# Substitution by substitution: a minibinder for NicR

The target is NicR, a bacterial HTH-type transcriptional repressor.

Target sequence: MTVRADQAMITSHQGEATESASLAHLVLQLCTSLQLLTVVAHRGGPELPPRQRVTLQLLVASGPARVSDLAQQIGVSNPTMTGILDRLEARGLIVRERDQRDRRVTIVRATASGAALITREAAPFPHLRRALERLAEPERAEVARSLQLLIGAISTELPSRPAVQHE

Starting binder: MTEEERRALEEAREFLRAVIRNPEADGEAVLRRIAELVRRASRLMFRTDDEDLDEEFARVLIDLFNMQTAVRERMAQ

Predicted starting complex, target first:
């Protein structure tokens, strides 16, 4: 596969008079670039062990929660969850507080440090993030909108009846 | 990797692809299925001593949580 970063491939296909073919080649180049970035991004590894990372991600995604609800949602015992939370709290990534409405209940929430760690981990391509940050804000908005359109179009080519409704 | 572990990972991945393919799917049904997939995957993850398998399950669980957030945001609109 030949990797090119210039505009020549796009202009060489205008004589075929199909914008779809030119766009498909751009998408192929994007896929290739992302594959190369994926190789680079696997260096270093995640900062947290998997079980701590999963728990912190759930808190960041779902917001503050009771210890028992976290344990139930993940499907582990309360002692197992408490052990994970102890380790996260020791790192300053979560806090535990009494619920003001029921002081027998402990509420767990991510700290700002915990949320920041998850933001770094949720971007599997630090190089991609840096590349996007070099774009001006209006350019990033345009790219986002264009990608949403592409995702929608690709979705129409997928099978329409997933097994999602009948587990 | 056991067959149970393989099936749990595959089912979660297949479901995630299905939701992406059908963004109009019923949000509450999607959230219920995500909860089931999370429970199954996490129980298997916490049962194993295999660090590579832990990483596979962690990736899937994180993708499920991200989808959960996206679906909830869509439903709030």
């Amino acid at each position: 596969m030949t990797v090119r970063a210039d505009q020549a491939m796009i202009t060489s296909h205008q004589g075929e008079a199909t914008e779809s073919a030119s766009l498909a080649h751009l998408v192929l180049q994007l896929c290739t670039s992302l594959q190369l970035l994926t190789v680079v991004a696997h260096r270093g590894g995640p900062e947290l062990p998997p079980r701590q990372r999963v728990t912190l991600q759930l808190l960041v995604a779902s917001g503050p929660a009771r210890v028992s609800d976290l344990a139930q949602q993940i499907g582990v015992s309360n002692p197992t969850m408490t052990g994970i939370l102890d380790r996260l709290e020791a790192r300053g990534l979560i806090v535990r507080e009494r619920d003001q409405r029921d002081r027998r209940v402990t509420i767990v929430r991510a700290t700002a440090s915990g949320a920041a760690l998850i933001t770094r981990e949720a971007a599997p391509f630090p190089h991609l993030r840096r590349a996007l940050e070099r774009l001006a804000e209006p350019e990033r908005a345009e790219v986002a909108r264009s990608l949403q359109l592409l995702i929608g179009a690709i979705s129409t080519e997928l099978p329409s009846r997933p097994a999602v409704q009948h587990e | 990797m056991t067959e149970e572990e393989r099936r749990a990972l595959e089912e979660a991945r297949e479901f995630l692809r299905a939701v992406i393919r059908n963004p109009e799917a019923d949000g509450e049904a999607v959230l219920r299925r995500i909860a089931e997939l999370v429970r199954r995957a996490s129980r298997l993850m916490f049962r194993t001593d295999d660090e590579d398998l832990d990483e596979e399950f962690a990736r899937v669980l994180i993708d499920l949580f991200n989808m959960q957030t996206a679906v909830r945001e869509r439903m709030a609109q």

All structures and outcomes here are computed predictions, and none has been confirmed by experiment.

## 1. What does F15K do in the binder's first helix?

Prediction: F15K ranks worse than the starting design. Binder F15 has no stable contact with NicR, yet with lysine there the binder cannot be placed reliably on the target. The contacts do not explain the drop, and F15 stays.

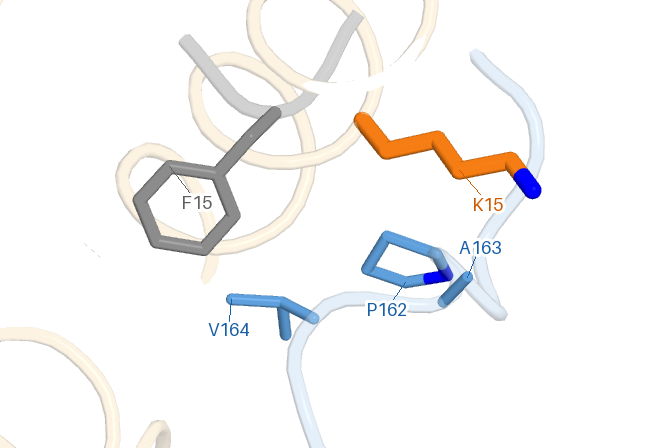
F15K laid onto the earlier pose near target P162, A163 and V164, with the old side chain gray, the new one orange and target residues blue. The close-ups each come from a single predicted structure, whose polar contacts are dashed; the description keeps to bonds found in a majority of the models.

## 2. How does A58S fare in the third helix?

Prediction: A58S is expected to reduce affinity. Binder A58 rests against target P50, and the serine variant has no dependable binding mode. A hydroxyl may be poorly suited to lying beside the nonpolar proline ring.

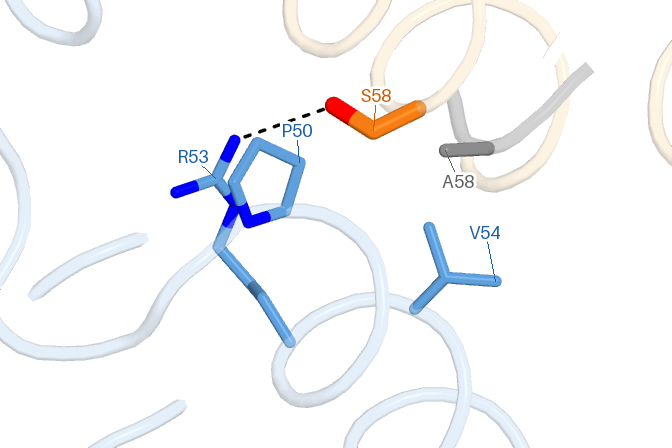
A58S beside target P50, R53 and V54.

## 3. What happens with R21A?

Prediction: R21A leaves the ranking about the same. In the first helix, binder R21 only grazes target L158 and P159, and alanine makes no consistent contact. There seems to be little to lose, and the starting design remains the best so far.

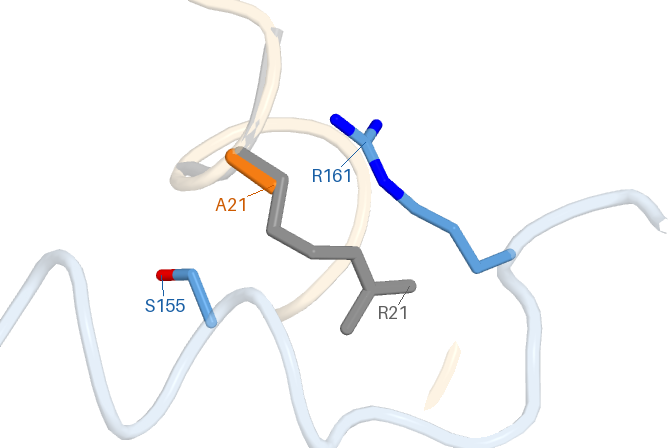
R21A near target S155 and R161, with the old binder laid onto the new pose.

## 4. What about A58V?

Prediction: A58V ranks worse. Where alanine sits against target P50, valine leaves the binder's placement uncertain. Valine is nonpolar, so polarity cannot explain both substitutions here. Both are larger than alanine, which suggests that space is tight.

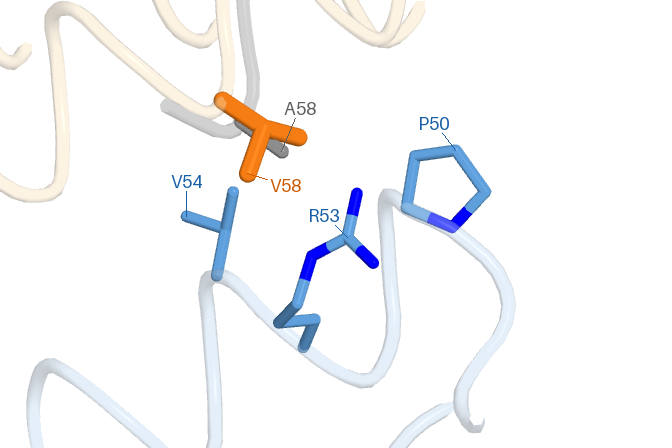
A58V with target P50, R53 and V54.

## 5. What is the effect of F15G?

Prediction: F15G makes essentially no difference and is not kept. Neither phenylalanine nor glycine holds a contact with NicR. Since the ring appears dispensable, the F15K result probably reflects something lysine introduces, perhaps its charge.

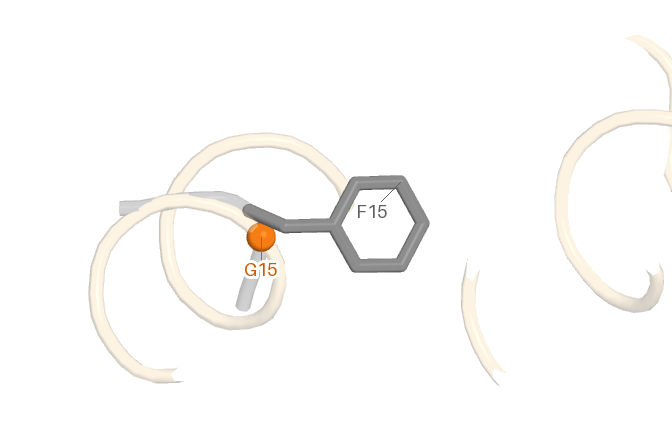
F15G, with the old binder laid onto the new pose and no target residue close enough to draw.

## 6. Where does R59Q rank?

Prediction: R59Q ranks about level with the starting design. Binder R59, in the third helix, has no lasting target contact. Glutamine brushes target H42 and the pose shifts, with no evident benefit, so R59 stays.

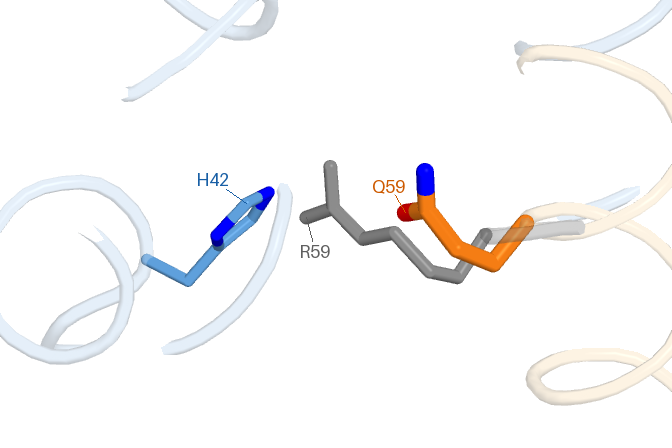
R59Q near target H42.

## 7. How does E55V affect the interface?

Prediction: E55V is predicted to impair binding. Binder E55, in the third helix, lies against target P50 and forms a salt bridge with target R53. Valine cannot make that charge pair, which may be why no convincing complex emerges.

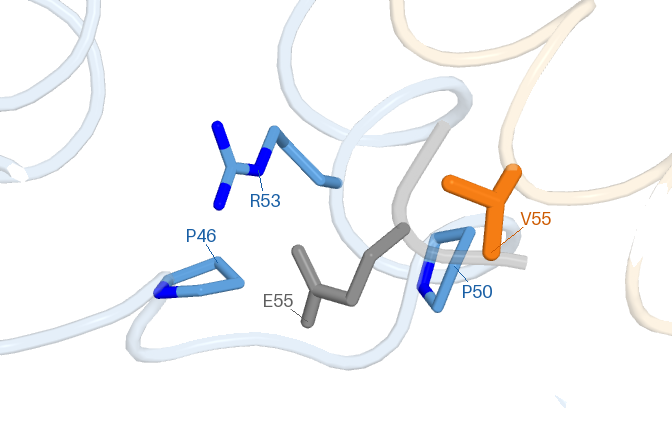
E55V with target P46, P50 and R53.

## 8. What does D54Q change next door?

Prediction: D54Q ranks better and becomes the best design so far. Binder D54 touches target P50 and forms a salt bridge with target R51. Glutamine keeps the proline contact but gives up the bridge, while the pose shifts and the backbone of binder F46 gains a hydrogen bond to target R51. The neutral side chain may free that arginine to engage the backbone, a trade that can apparently outweigh a salt bridge.

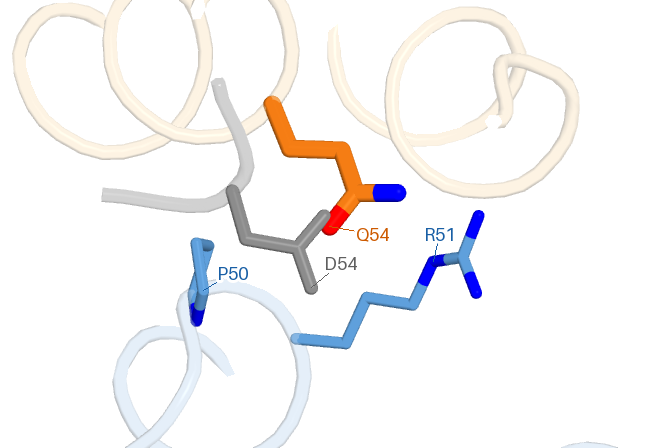
D54Q beside target P50 and R51.

## 9. What follows from Q54F?

Prediction: Q54F ranks far worse than the D54Q design. Glutamine fits against target P50, whereas phenylalanine leaves the binder without a reliable pose. A rigid, nonpolar ring is plausibly too bulky for this spot. Binder Q54 is carried forward.

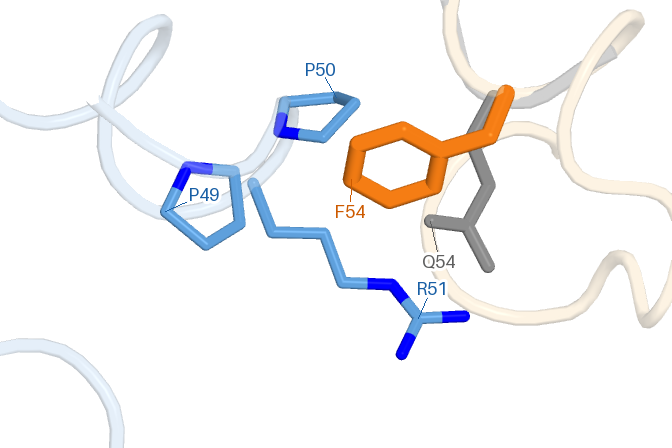
Q54F laid onto the earlier pose, with target P49, P50 and R51.

## 10. How does R21K compare?

Prediction: Expected affinity is about unchanged with R21K. In the best design so far, binder R21 hydrogen-bonds to the backbone of target P159. Lysine only skims target S155, L158 and S160, so that bond seems to contribute little. Arginine stays.

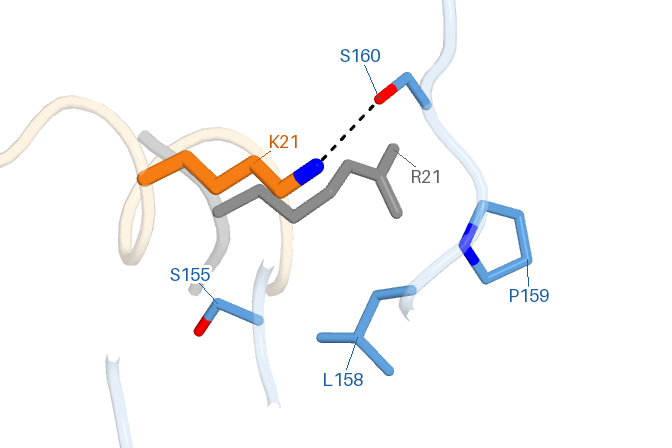
R21K with target S155, L158, P159 and S160.

## 11. What does F46L do in the second helix?

Prediction: F46L is expected to reduce affinity sharply. Binder F46 nestles among target R51, V76, T80 and I84, with its backbone hydrogen-bonded to R51. With leucine, the binding mode becomes uncertain. Although hydrophobic, leucine probably lacks the reach and flat face to cover this patch.

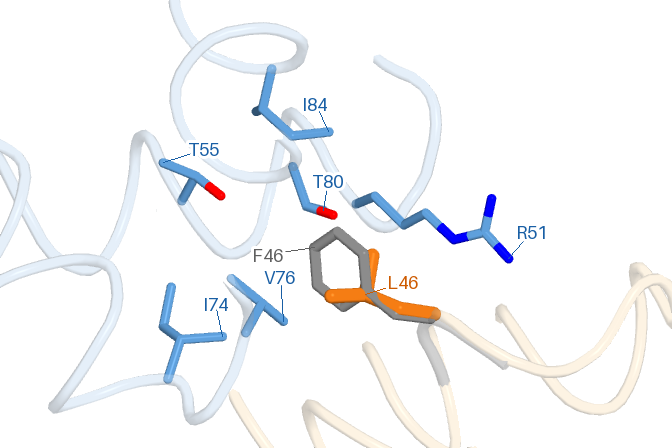
F46L laid onto the earlier pose, among target R51, T55, I74, V76, T80 and I84.

## 12. What does F65L do in the third helix?

Prediction: F65L is predicted to improve binding, and it joins D54Q in the best design so far. Binder F65 contacts target V54, Q57 and L58, while leucine retains just Q57 and L58. The smaller side chain may sit more comfortably against this target helix, though the contacts alone do not explain the gain.

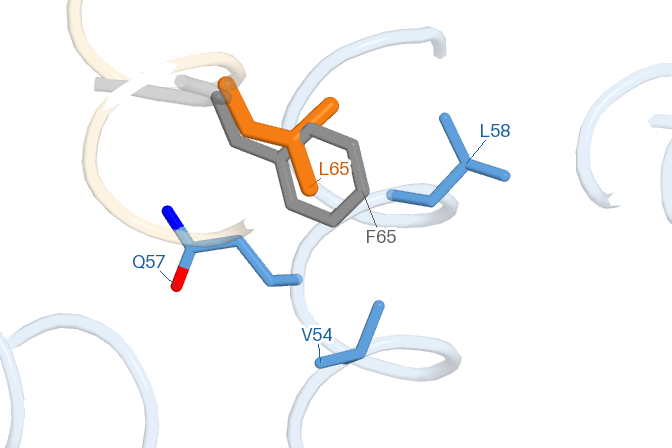
F65L against target V54, Q57 and L58.

## 13. How does the design respond to S42G?

Prediction: S42G ranks better and is carried forward with D54Q/F65L. In the second helix, binder S42 presses against target I74 and hydrogen-bonds to its backbone. Glycine has only glancing contact with target I74 and V76. The lost contacts do not account for the result, but removing the side chain might let the helix settle more easily against NicR.

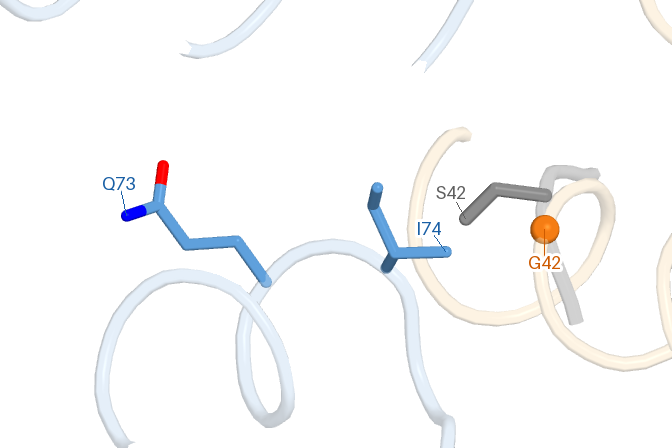
S42G beside target Q73 and I74.

## 14. What is the outcome of F46Y?

Prediction: F46Y ranks worse than S42G/D54Q/F65L. Tyrosine preserves the backbone hydrogen bond to target R51 and the packing with target R51, V76, T80 and I84, but loses phenylalanine's contact with target I74. The added hydroxyl may displace the ring in this largely nonpolar patch. Binder F46 stays.

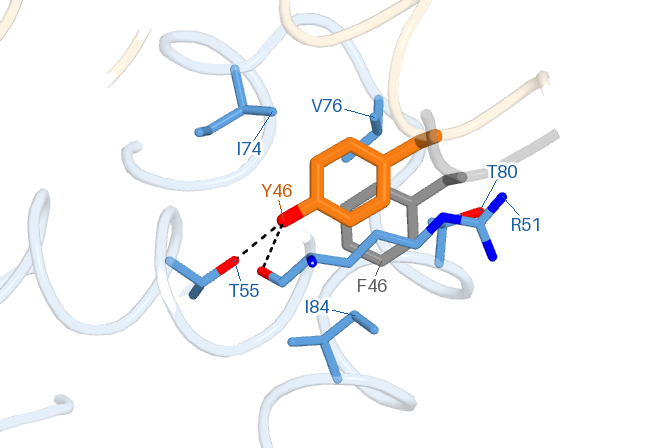
F46Y among target R51, T55, I74, V76, T80 and I84.

## 15. What happens with R47Q?

Prediction: R47Q leaves the ranking essentially where it is and is not adopted. At this position in the binder's second helix, arginine and glutamine alike only graze target R51, so the charge seems unimportant.

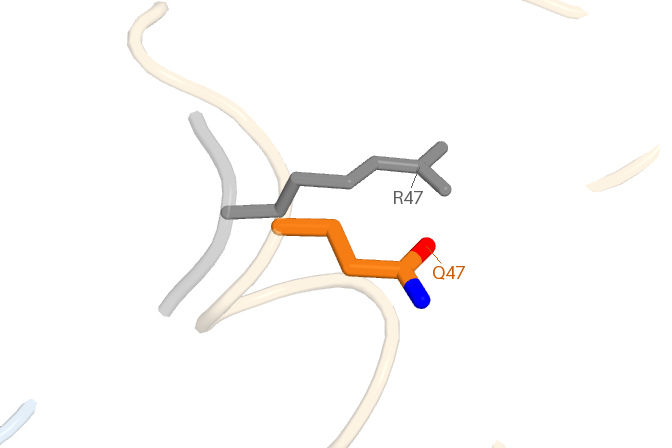
R47Q, with no target residue near enough to be drawn.

## 16. How does R43T fare?

Prediction: R43T ranks about the same, so binder R43 remains. Both residues make a backbone-to-backbone hydrogen bond from the second helix to target I74. Threonine adds a bond to the backbone of target G75, while binder R39 loses its packing against target Q73. These changes may offset each other.

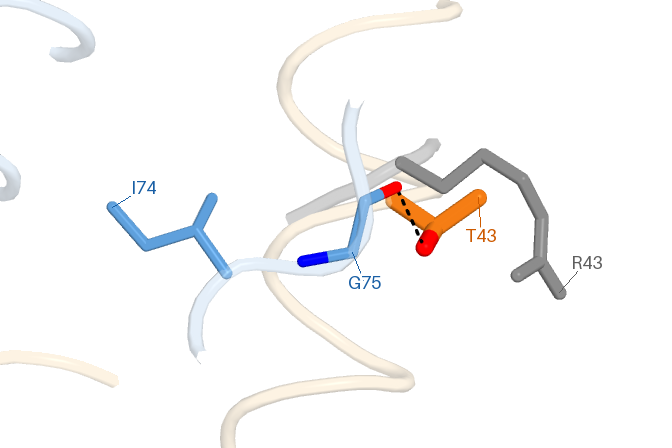
R43T beside target I74 and G75.

## 17. What does R39N do?

Prediction: R39N has little effect on modelled affinity and is not kept. Binder R39, in the second helix, lies along target Q72 and Q73. Asparagine instead hydrogen-bonds to the backbone of Q72 and makes a backbone-to-backbone bond with Q73, while binder R43 gains contact with target G75. The arrangements appear comparable.

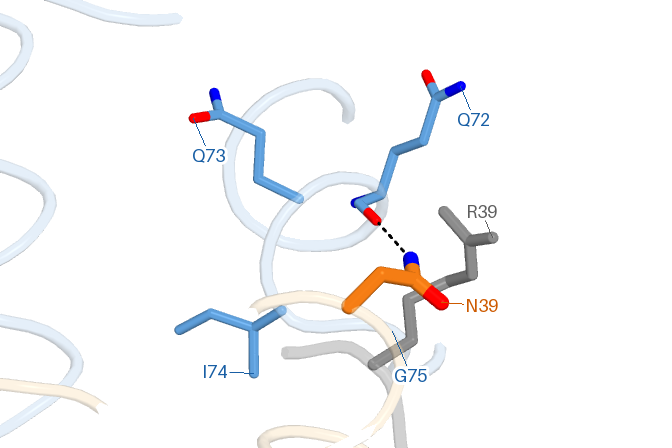
R39N with target Q72, Q73, I74 and G75.

## The resulting design

The best design overall is S42G/D54Q/F65L, which ranks far better than the start and has a confidently predicted interface.

Final binder: MTEEERRALEEAREFLRAVIRNPEADGEAVLRRIAELVRRAGRLMFRTDDEDLQEEFARVLIDLLNMQTAVRERMAQ

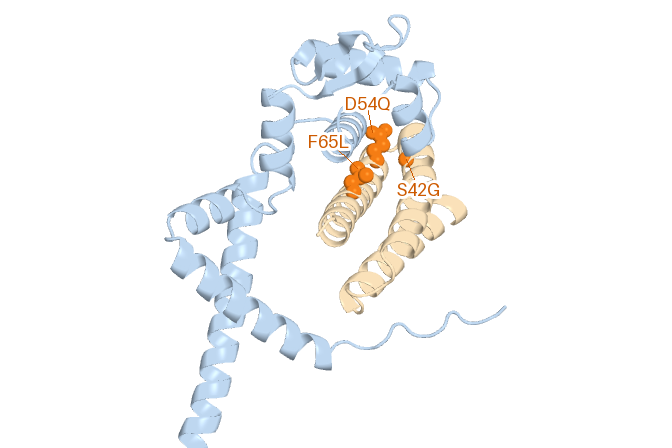
The final complex, with NicR pale blue, the binder pale orange and side chains that differ from the start as orange spheres.

## What NicR wants from a binder

In the binder's second helix, the predictions favor phenylalanine at 46, set among target R51, I74, V76, T80 and I84, and glycine over serine at 42. Backbone bonds run alongside this packing: binder M45, F46 and T48 engage target R51, and binder R43 engages target I74. Binder M45 also lies against target P50, R51 and V54, though no variant tests it.

In the third helix, they favor a neutral, flexible glutamine at 54, glutamate at 55 to pair with target R53, and a small alanine at 58, all gathered around target P50. Leucine is preferred to phenylalanine at 65, against target Q57 and L58. Binder L61 meets target V54, and binder I62 and N66 meet target Q57, but these positions are also untested.

The predictions disfavor leucine or tyrosine at binder position 46, phenylalanine at 54, valine at 55, serine or valine at 58, and lysine at 15. The substitutions tried at 21, 39, 43, 47 and 59 matter little. Overall, they seem to favor side chains of a fitting size and shape over simply adding contacts.